# A minibinder against Bacillus exosporium protein C

The surface that the binder covered on exosporium protein C, from an unclassified Bacillus, consisted of strands and neighbouring loops, with exposed aliphatic side chains and glycines among polar and charged residues. All structures and binding outcomes described here were computed, and none was measured in an assay.

Target sequence: MTRLLDARTSQNASFANSINVPLENEPVLIGVVGLNIYEATGPVTAQFSGTLSLEFRDVGVGEDVGVTIRVVRGVDLVADPTVYSATETYTLSNAGDITQAVVTFEGSDYNVVADDLLIYTVYVNNARLTGFMPFRIGPESFNAEVYDNS

Starting binder, 93 residues: GRRTRRFEIDADPNSFAAQMVSYIDDAGDLRVNLLFVDEGRVFLLRLRFDPAGRLLEARGFDLSRREEVAARVLEFRRRGDRAHAIADLDVRD

Structure prediction before any mutation:
Amino acid sequence: MTRLLDARTSQNASFANSINVPLENEPVLIGVVGLNIYEATGPVTAQFSGTLSLEFRDVGVGEDVGVTIRVVRGVDLVADPTVYSATETYTLSNAGDITQAVVTFEGSDYNVVADDLLIYTVYVNNARLTGFMPFRIGPESFNAEVYDNS
Amino acid sequence: GRRTRRFEIDADPNSFAAQMVSYIDDAGDLRVNLLFVDEGRVFLLRLRFDPAGRLLEARGFDLSRREEVAARVLEFRRRGDRAHAIADLDVRD
């Protein structure tokens, strides 16, 4: 029988234009949730979701911009398993336009092995190596929930 | 270098900056896992309290660097299945 064990949120910003942070090529941590699985008796599954918002400034016509999003089971992008990876790109239509995008993601995790605490982290980075840099402007949040499937 | 980071558990932290995950184990001890973020790194403070509210264990970790760090609990209180605490952790840059 499947039952909810825990659900947590990780929120940086609630509103558009409430932050103004460049999105660089180096991955940056934007979300952390810790989930109590101490009482699990069967297989553990997790579901997660999140959002971030980007503004593209002074991007040339026909230039691609974008974001890579990775969710890690654990805390370290290198040493811990990536359980979700996606890249979203945009091609802008007009020179000098400011374009905003709300980027959402969701995924799941199976065959989880942990003692009492299950951690998920979210890393994001600019998907382009050269040229234009998006800005994180809000909203920005990450949520997860975990189930016992006994 | 090294420096001290102080944190305080909010009554119900559920933000990016800090989260408290606690439970009562089979012995009746309250086990607390406090996750917090400092300068892009994830830290963990693990506390354990007996049923009388005495602090039995306090261990700090820099999870991003996979190392245990010294932890000093300055204030603590157990209220049933919840806890409040203030602690200093010695961290490496």

Each step mutated the current lead, initially the starting binder, and was compared with it.

## Step 1: L35K + L63V

Binder Leu35, in strand 3, packed against target Leu117 and Ile119, while loop residue Leu63 touched target Val75. The pair was predicted to be strongly unfavorable for binding and was dropped. Lys35 left its hydrophobic partners and hydrogen-bonded to the target's Val32 backbone, a bond that binder Gln19 lost. Val63 still reached Val75, so a charge in a nonpolar site was the likelier problem.

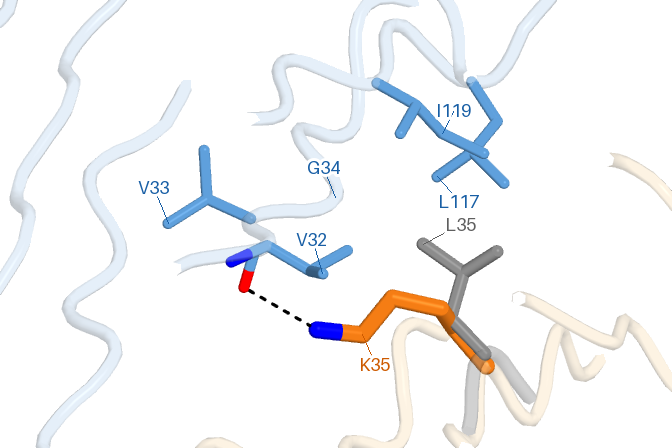
L35K near target Val32, Leu117 and Ile119, with the old side chain gray, the new one orange and target residues blue. Each close-up shows one of several predicted models, with close polar atoms joined by dashes; a bond that most other predictions lack is treated as absent in the text.

## Step 2: V21I + Y23K

In binder strand 2, Val21 lay against target Gly34, Asn36 and Leu117. Tyr23 rested on target Asn36 and Tyr38 and hydrogen-bonded to Asp116. The variant's predicted binding was superior, and it became the current lead. Ile21 additionally reached target Arg8, and Lys23 traded the Asp116 bond for a salt bridge with target Glu39. Either gain may have offset the hydrogen bonds lost by binder Asp26 and Asn33.

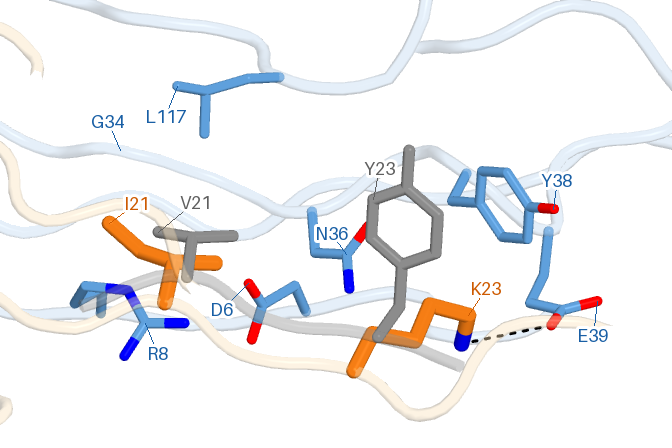
V21I + Y23K with target Arg8, Asn36, Tyr38, Glu39 and Leu117.

## Step 3: N14S + F16Q

In a binder loop, Asn14 hydrogen-bonded to target Thr9 and Gln11, and Phe16 covered target Asn12 and the stretch from Leu29 to Val32. Next to the current lead, this variant was predicted to bind worse and was set aside. Ser14 made no lasting contact, and Gln16 engaged only target Gln11 and Asn12. Its hydrogen bonds probably could not replace the ring's packing and Asn14's anchoring.

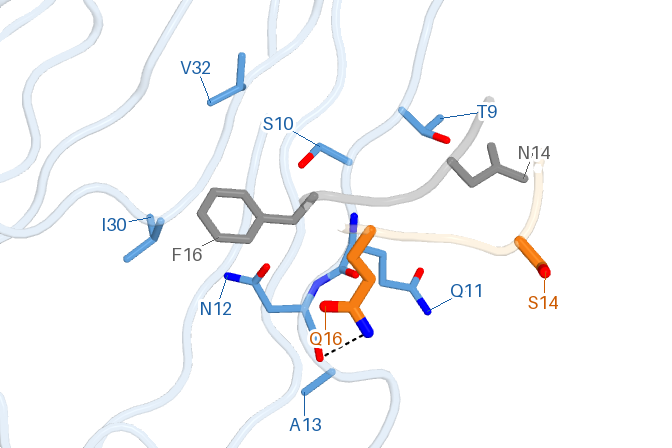
N14S + F16Q with target Thr9, Gln11, Asn12, Ile30 and Val32.

## Step 4: V37I + L63I

Binder Val37, in strand 3, contacted target Leu29 and Val32, and Leu63 met target Val75. When both became isoleucine, predicted binding declined sharply, and the lead stood. Both kept their partners, although binder Phe16 lost target Val32. Crowding was possible, but the contacts did not explain so large a drop.

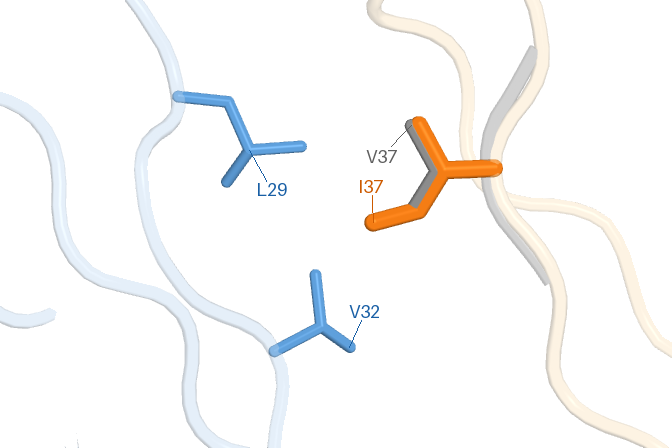
V37I beside target Leu29 and Val32.

## Step 5: F16L + L35H

Binder Phe16 spanned target Asn12 and Leu29 to Val32, while Leu35 now sat against target Val32 and Ile119. The mutations were computed to be highly unfavorable and were not kept. Leu16 fell short of Leu29, and His35 only grazed target Val32 and Gly34. Binder Gln19 and Val42 also lost their interactions with Val32, suggesting that packing around it had loosened.

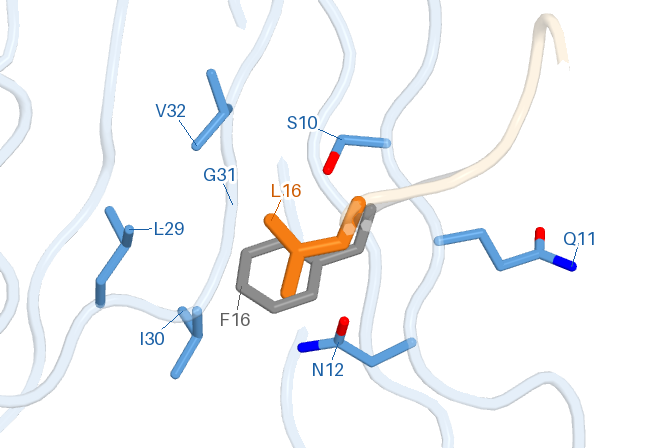
F16L with target Asn12, Leu29, Ile30, Gly31 and Val32.

## Step 6: F16H + I21Y

Binder Phe16 lay over the target's Leu29 to Val32 stretch, and Ile21 touched target Arg8, Gly34, Asn36 and Leu117. Against the current lead, modelled binding was far inferior, so the variant was discarded. His16 packed only against target Asn12 and Gly31, suggesting that a smaller, polar ring was a poor substitute. Tyr21 gained a hydrogen bond to the Gly34 backbone but lost Asn36, and may have shared the blame.

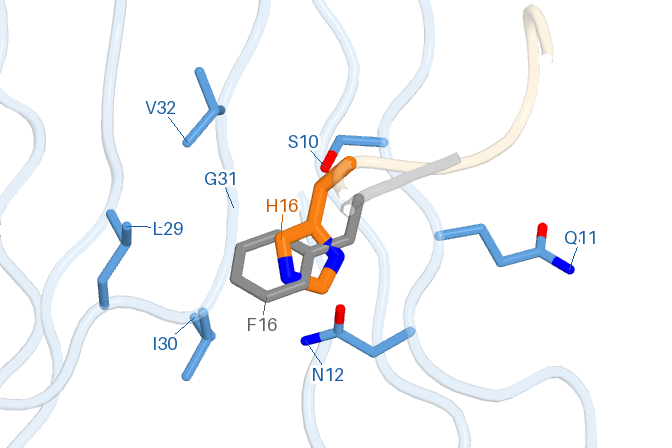
F16H with target Asn12, Leu29, Gly31 and Val32.

## Step 7: F16N + R66F

Binder Phe16 covered the hydrophobic patch around target Val32. Arg66, in strand 6, touched target Ala79 and formed a salt bridge with Asp80. The variant was expected to bind much worse and was left behind. Asn16 reached only target Gln11, and binder Asn14 lost its hydrogen bonds. Phe66 exchanged the salt bridge for packing on target Asp76, Ala79 and Asp80. The loop's weakened grip plausibly accounted for much of the loss.

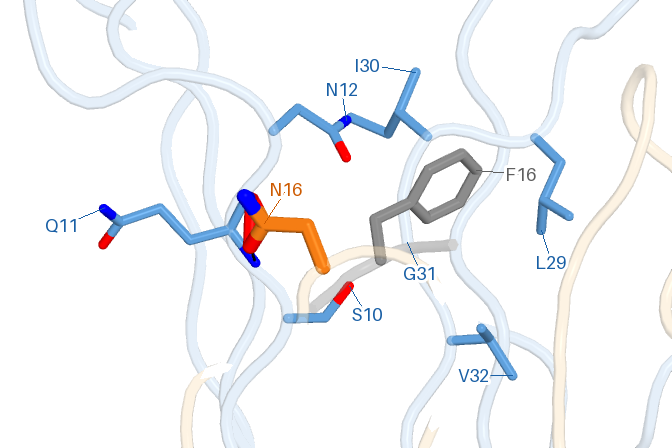
F16N with target Gln11, Asn12, Leu29 and Val32.

## Step 8: F16M + L35P

Binder Phe16 and Leu35 both touched target Val32, with Phe16 extending to Asn12 and Leu29, and Leu35 to Ile119. With these mutations, predicted binding declined, and the lead was unchanged. Met16 held target Ile30 to Val32 but missed Asn12 and Leu29, while Pro35 merely brushed Ile119. Methionine may have partly imitated the ring, whereas proline generally disrupts strand hydrogen bonding.

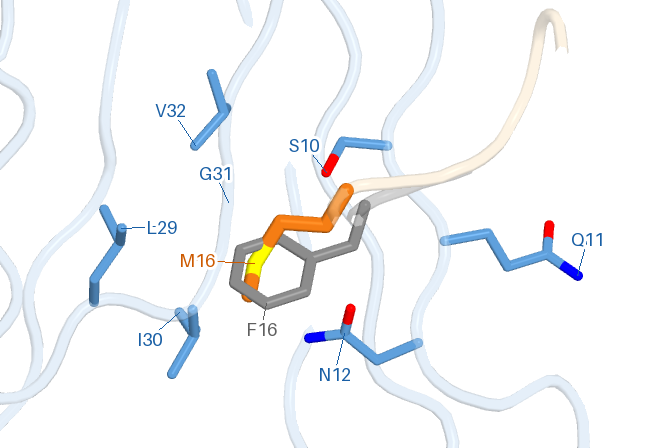
F16M with target Asn12, Leu29, Ile30, Gly31 and Val32.

## Step 9: A17D + K23Y

Binder loop residue Ala17 had no persistent target contact. Lys23 lay against target Asn36 and Tyr38 and paired with Glu39. The combination was predicted to be favorable and became the current lead. The restored Tyr23 hydrogen-bonded to target Asp116 again, as did binder Asn33, and binder Asp26 regained its bonds to target Tyr38. This network may have outweighed the salt bridge. Asp17 made no steady contact, but an indirect effect on the loop remained possible.

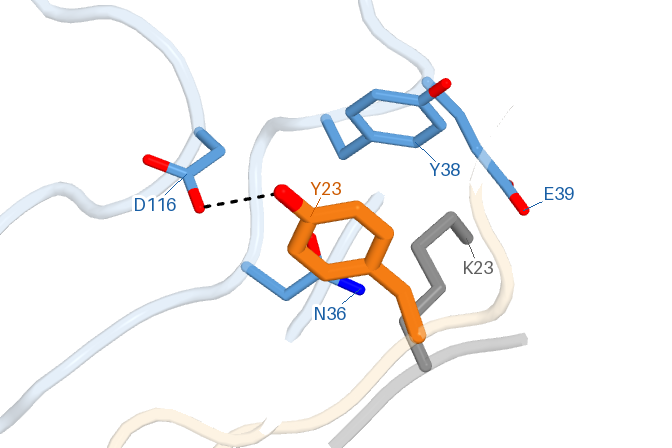
K23Y with target Asn36, Tyr38, Glu39 and Asp116.

## Step 10: F16T + L35N

Binder Phe16 rested on target Asn12 and Leu29 to Val32, and Leu35 on Val32 and Ile119. The variant's computed binding was far inferior to the new lead's, and it was rejected. Thr16 hydrogen-bonded to target Ser10 and Asn12 but packed only on Gly31, and Asn35 made just glancing contacts. Small polar side chains apparently left the hydrophobic patch poorly covered.

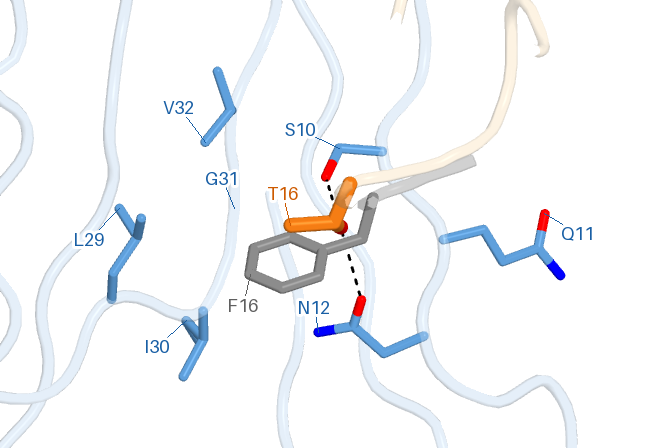
F16T with target Ser10, Asn12, Gly31 and Val32.

## Step 11: R46A + L63V

Binder Arg46, in strand 4, formed a salt bridge with target Asp116, and Leu63 touched target Val75. The variant was predicted to bind worse than the current lead, which was retained. Ala46 no longer engaged the target, and binder Asn33 also released Asp116, while Val63 kept Val75. Leaving that carboxylate with fewer partners was a likely cost, though L63V may have contributed.

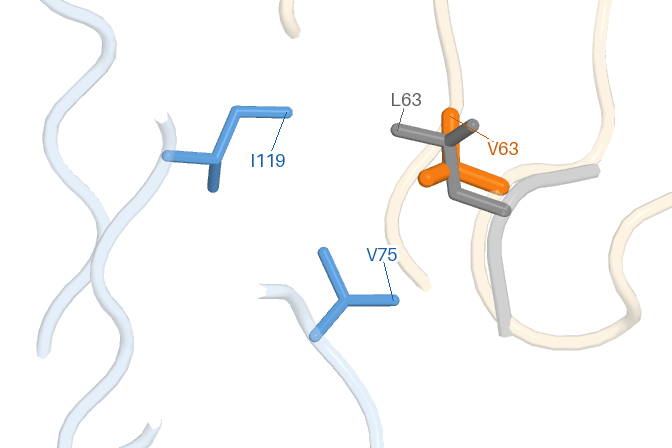
L63V with target Val75 and Ile119.

## Step 12: Q19R + I21V

In binder strand 2, Gln19 hydrogen-bonded to the backbone of target Val32 and Gly34, and Ile21 contacted Gly34, Asn36 and Leu117. When the pair was introduced, modelled binding declined, and neither was adopted. Val21 kept those contacts and added target Arg8, but Arg19 lost the backbone bonds, and binder Asn14 lost its own. Glutamine's amide, both donor and acceptor, probably suited the exposed backbone better than arginine.

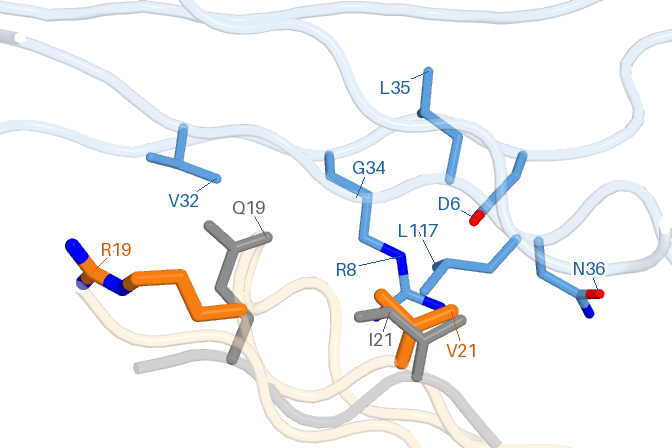
Q19R + I21V with target Arg8, Val32, Gly34, Asn36 and Leu117.

## Step 13: M20P + R46K

Binder Met20, in strand 2, bonded through its backbone to target Arg8, and Arg46 paired with target Asp116. The mutations were predicted to be neutral, so the lead stayed. Both interactions survived. Proline lacks an amide hydrogen, so the Arg8 bond presumably used its carbonyl, and lysine supplied the same charge as arginine.

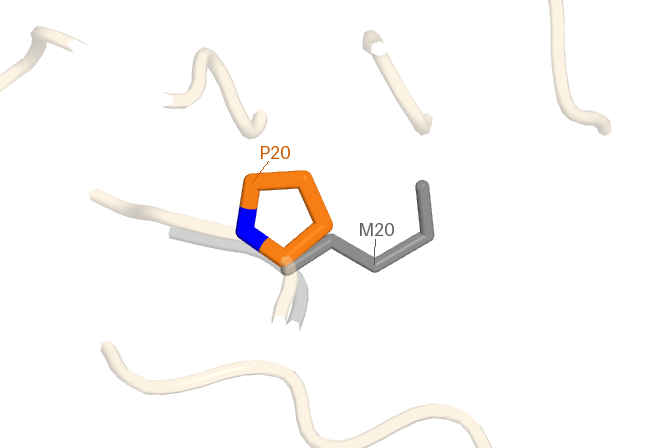
M20P, with no target residue close enough to be drawn.

## Step 14: I21T + L63T

Binder Ile21 packed against target Gly34, Asn36 and Leu117, and Leu63 against Val75. The double threonine variant had inferior predicted binding and was dropped. Thr21 kept only Asn36. Thr63 still touched Val75, but binder Val42 lost target Val32. Hydroxyl groups probably suited these largely nonpolar contacts less well.

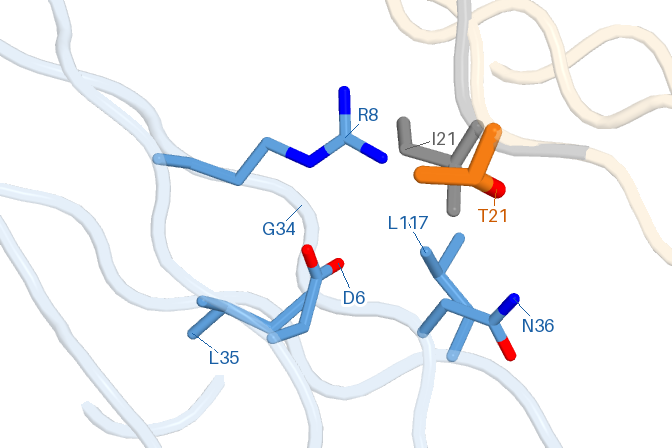
I21T with target Gly34, Asn36 and Leu117.

## Step 15: I21V + I24Y

In binder strand 2, Ile21 met target Gly34, Asn36 and Leu117, while Ile24 only skimmed target Tyr38. The variant was computed to bind about as well as the current lead and did not replace it. Val21 preserved its predecessor's contacts, and Tyr24 stayed peripheral. Valine thus seemed sufficient, pointing to Q19R as the likelier liability in step 12.

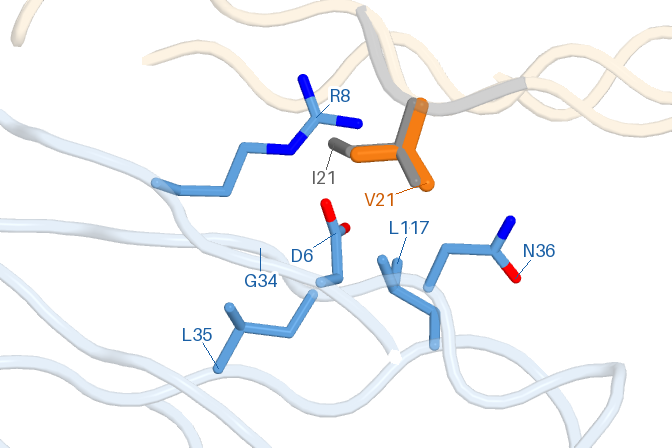
I21V with target Gly34, Asn36 and Leu117.

## Step 16: D26W + R66H

Binder loop residue Asp26 bonded to target Tyr38 through both backbone and side chain. Arg66 touched target Ala79 and paired with Asp80. With both replaced, predicted binding held steady, and the lead remained. Trp26 retained the backbone bond, and His66 lay against target Asp76 and Ala79. The lost side-chain bond and salt bridge therefore appeared dispensable, at least in this combination.

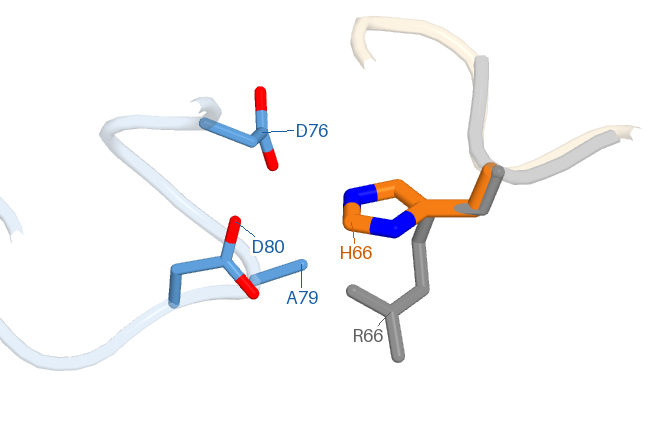
R66H with target Asp76, Ala79 and Asp80.

## Step 17: I21F + L35S

Binder Ile21 contacted target Gly34, Asn36 and Leu117, and Leu35 contacted Val32 and Ile119. The pair was modelled as very unfavorable and was not carried forward. Ser35 had no stable contact. Phe21 lost Asn36 and reached target Arg8 and Leu35, while binder Met20 and Asn33 lost their target interactions. A bulky ring beside a vacated pocket may have shifted the binder's sheet.

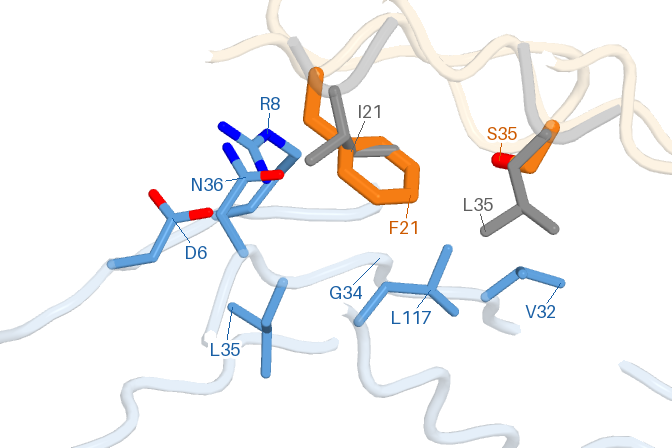
I21F + L35S with target Arg8, Val32, Gly34, Leu35 and Leu117.

## Step 18: L35F + V37A

In binder strand 3, Leu35 touched target Val32 and Ile119, and Val37 touched Leu29 and Val32. Predicted binding was far inferior, and the lead was kept. Phe35 lay against target Gly34 and Leu117 instead, and Ala37 scarcely reached Leu29. Neither packed on Val32, suggesting that shape mattered as well as hydrophobicity.

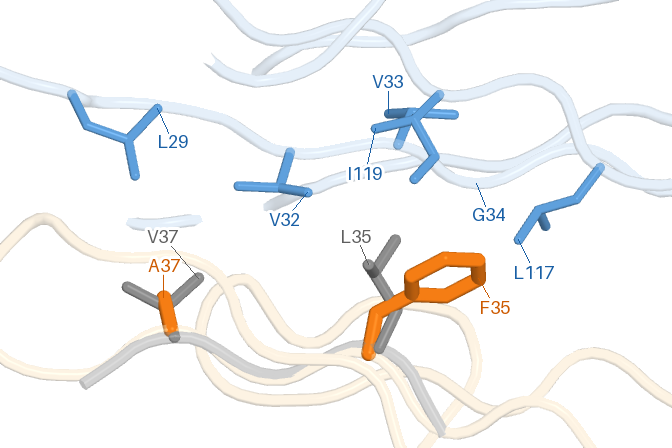
L35F + V37A with target Leu29, Val32, Gly34, Leu117 and Ile119.

## The resulting design

The best design came from step 9: GRRTRRFEIDADPNSFDAQMISYIDDAGDLRVNLLFVDEGRVFLLRLRFDPAGRLLEARGFDLSRREEVAARVLEFRRRGDRAHAIADLDVRD

It differed from the start only by A17D and V21I, yet was predicted to bind far better, with a confidently modelled interface. Neither mutation was tested alone, and their contacts did not explain the size of the gain.

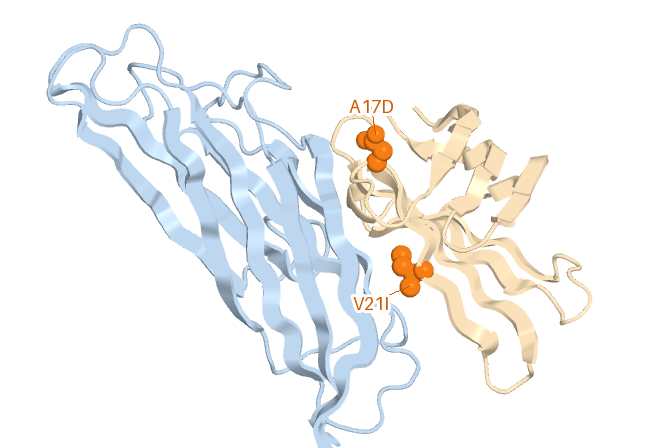
The final complex, with the target pale blue, the binder pale orange and side chains that differ from the start as orange spheres.

## What this target wants

The predictions favored hydrophobic coverage of target Leu29 to Val32, Leu117 and Ile119. On the binder, that meant phenylalanine at 16, leucine at 35, valine at 37 and isoleucine or valine at 21, with Val42, Leu44 and Leu63 completing the surface. Every variant that replaced Phe16, Leu35, Val37 or Leu63 fared worse, although mutations always came in pairs, so individual blame was inferred.

Around that core, the predictions favored binder Asn14 bonding to target Thr9 and Gln11, and Gln19 bonding to the backbone of Val32 and Gly34. Target Asp116 appeared best served by binder Tyr23, Asn33 and arginine or lysine at 46. Binder positions 20, 24, 26 and 66 tolerated substitution.

The changes to avoid, by these predictions, were smaller or polar residues at binder position 16, charged, polar, aromatic or proline residues at 35, and rings or threonine at 21. New hydrogen bonds did not rescue variants that gave up the hydrophobic packing around target Val32.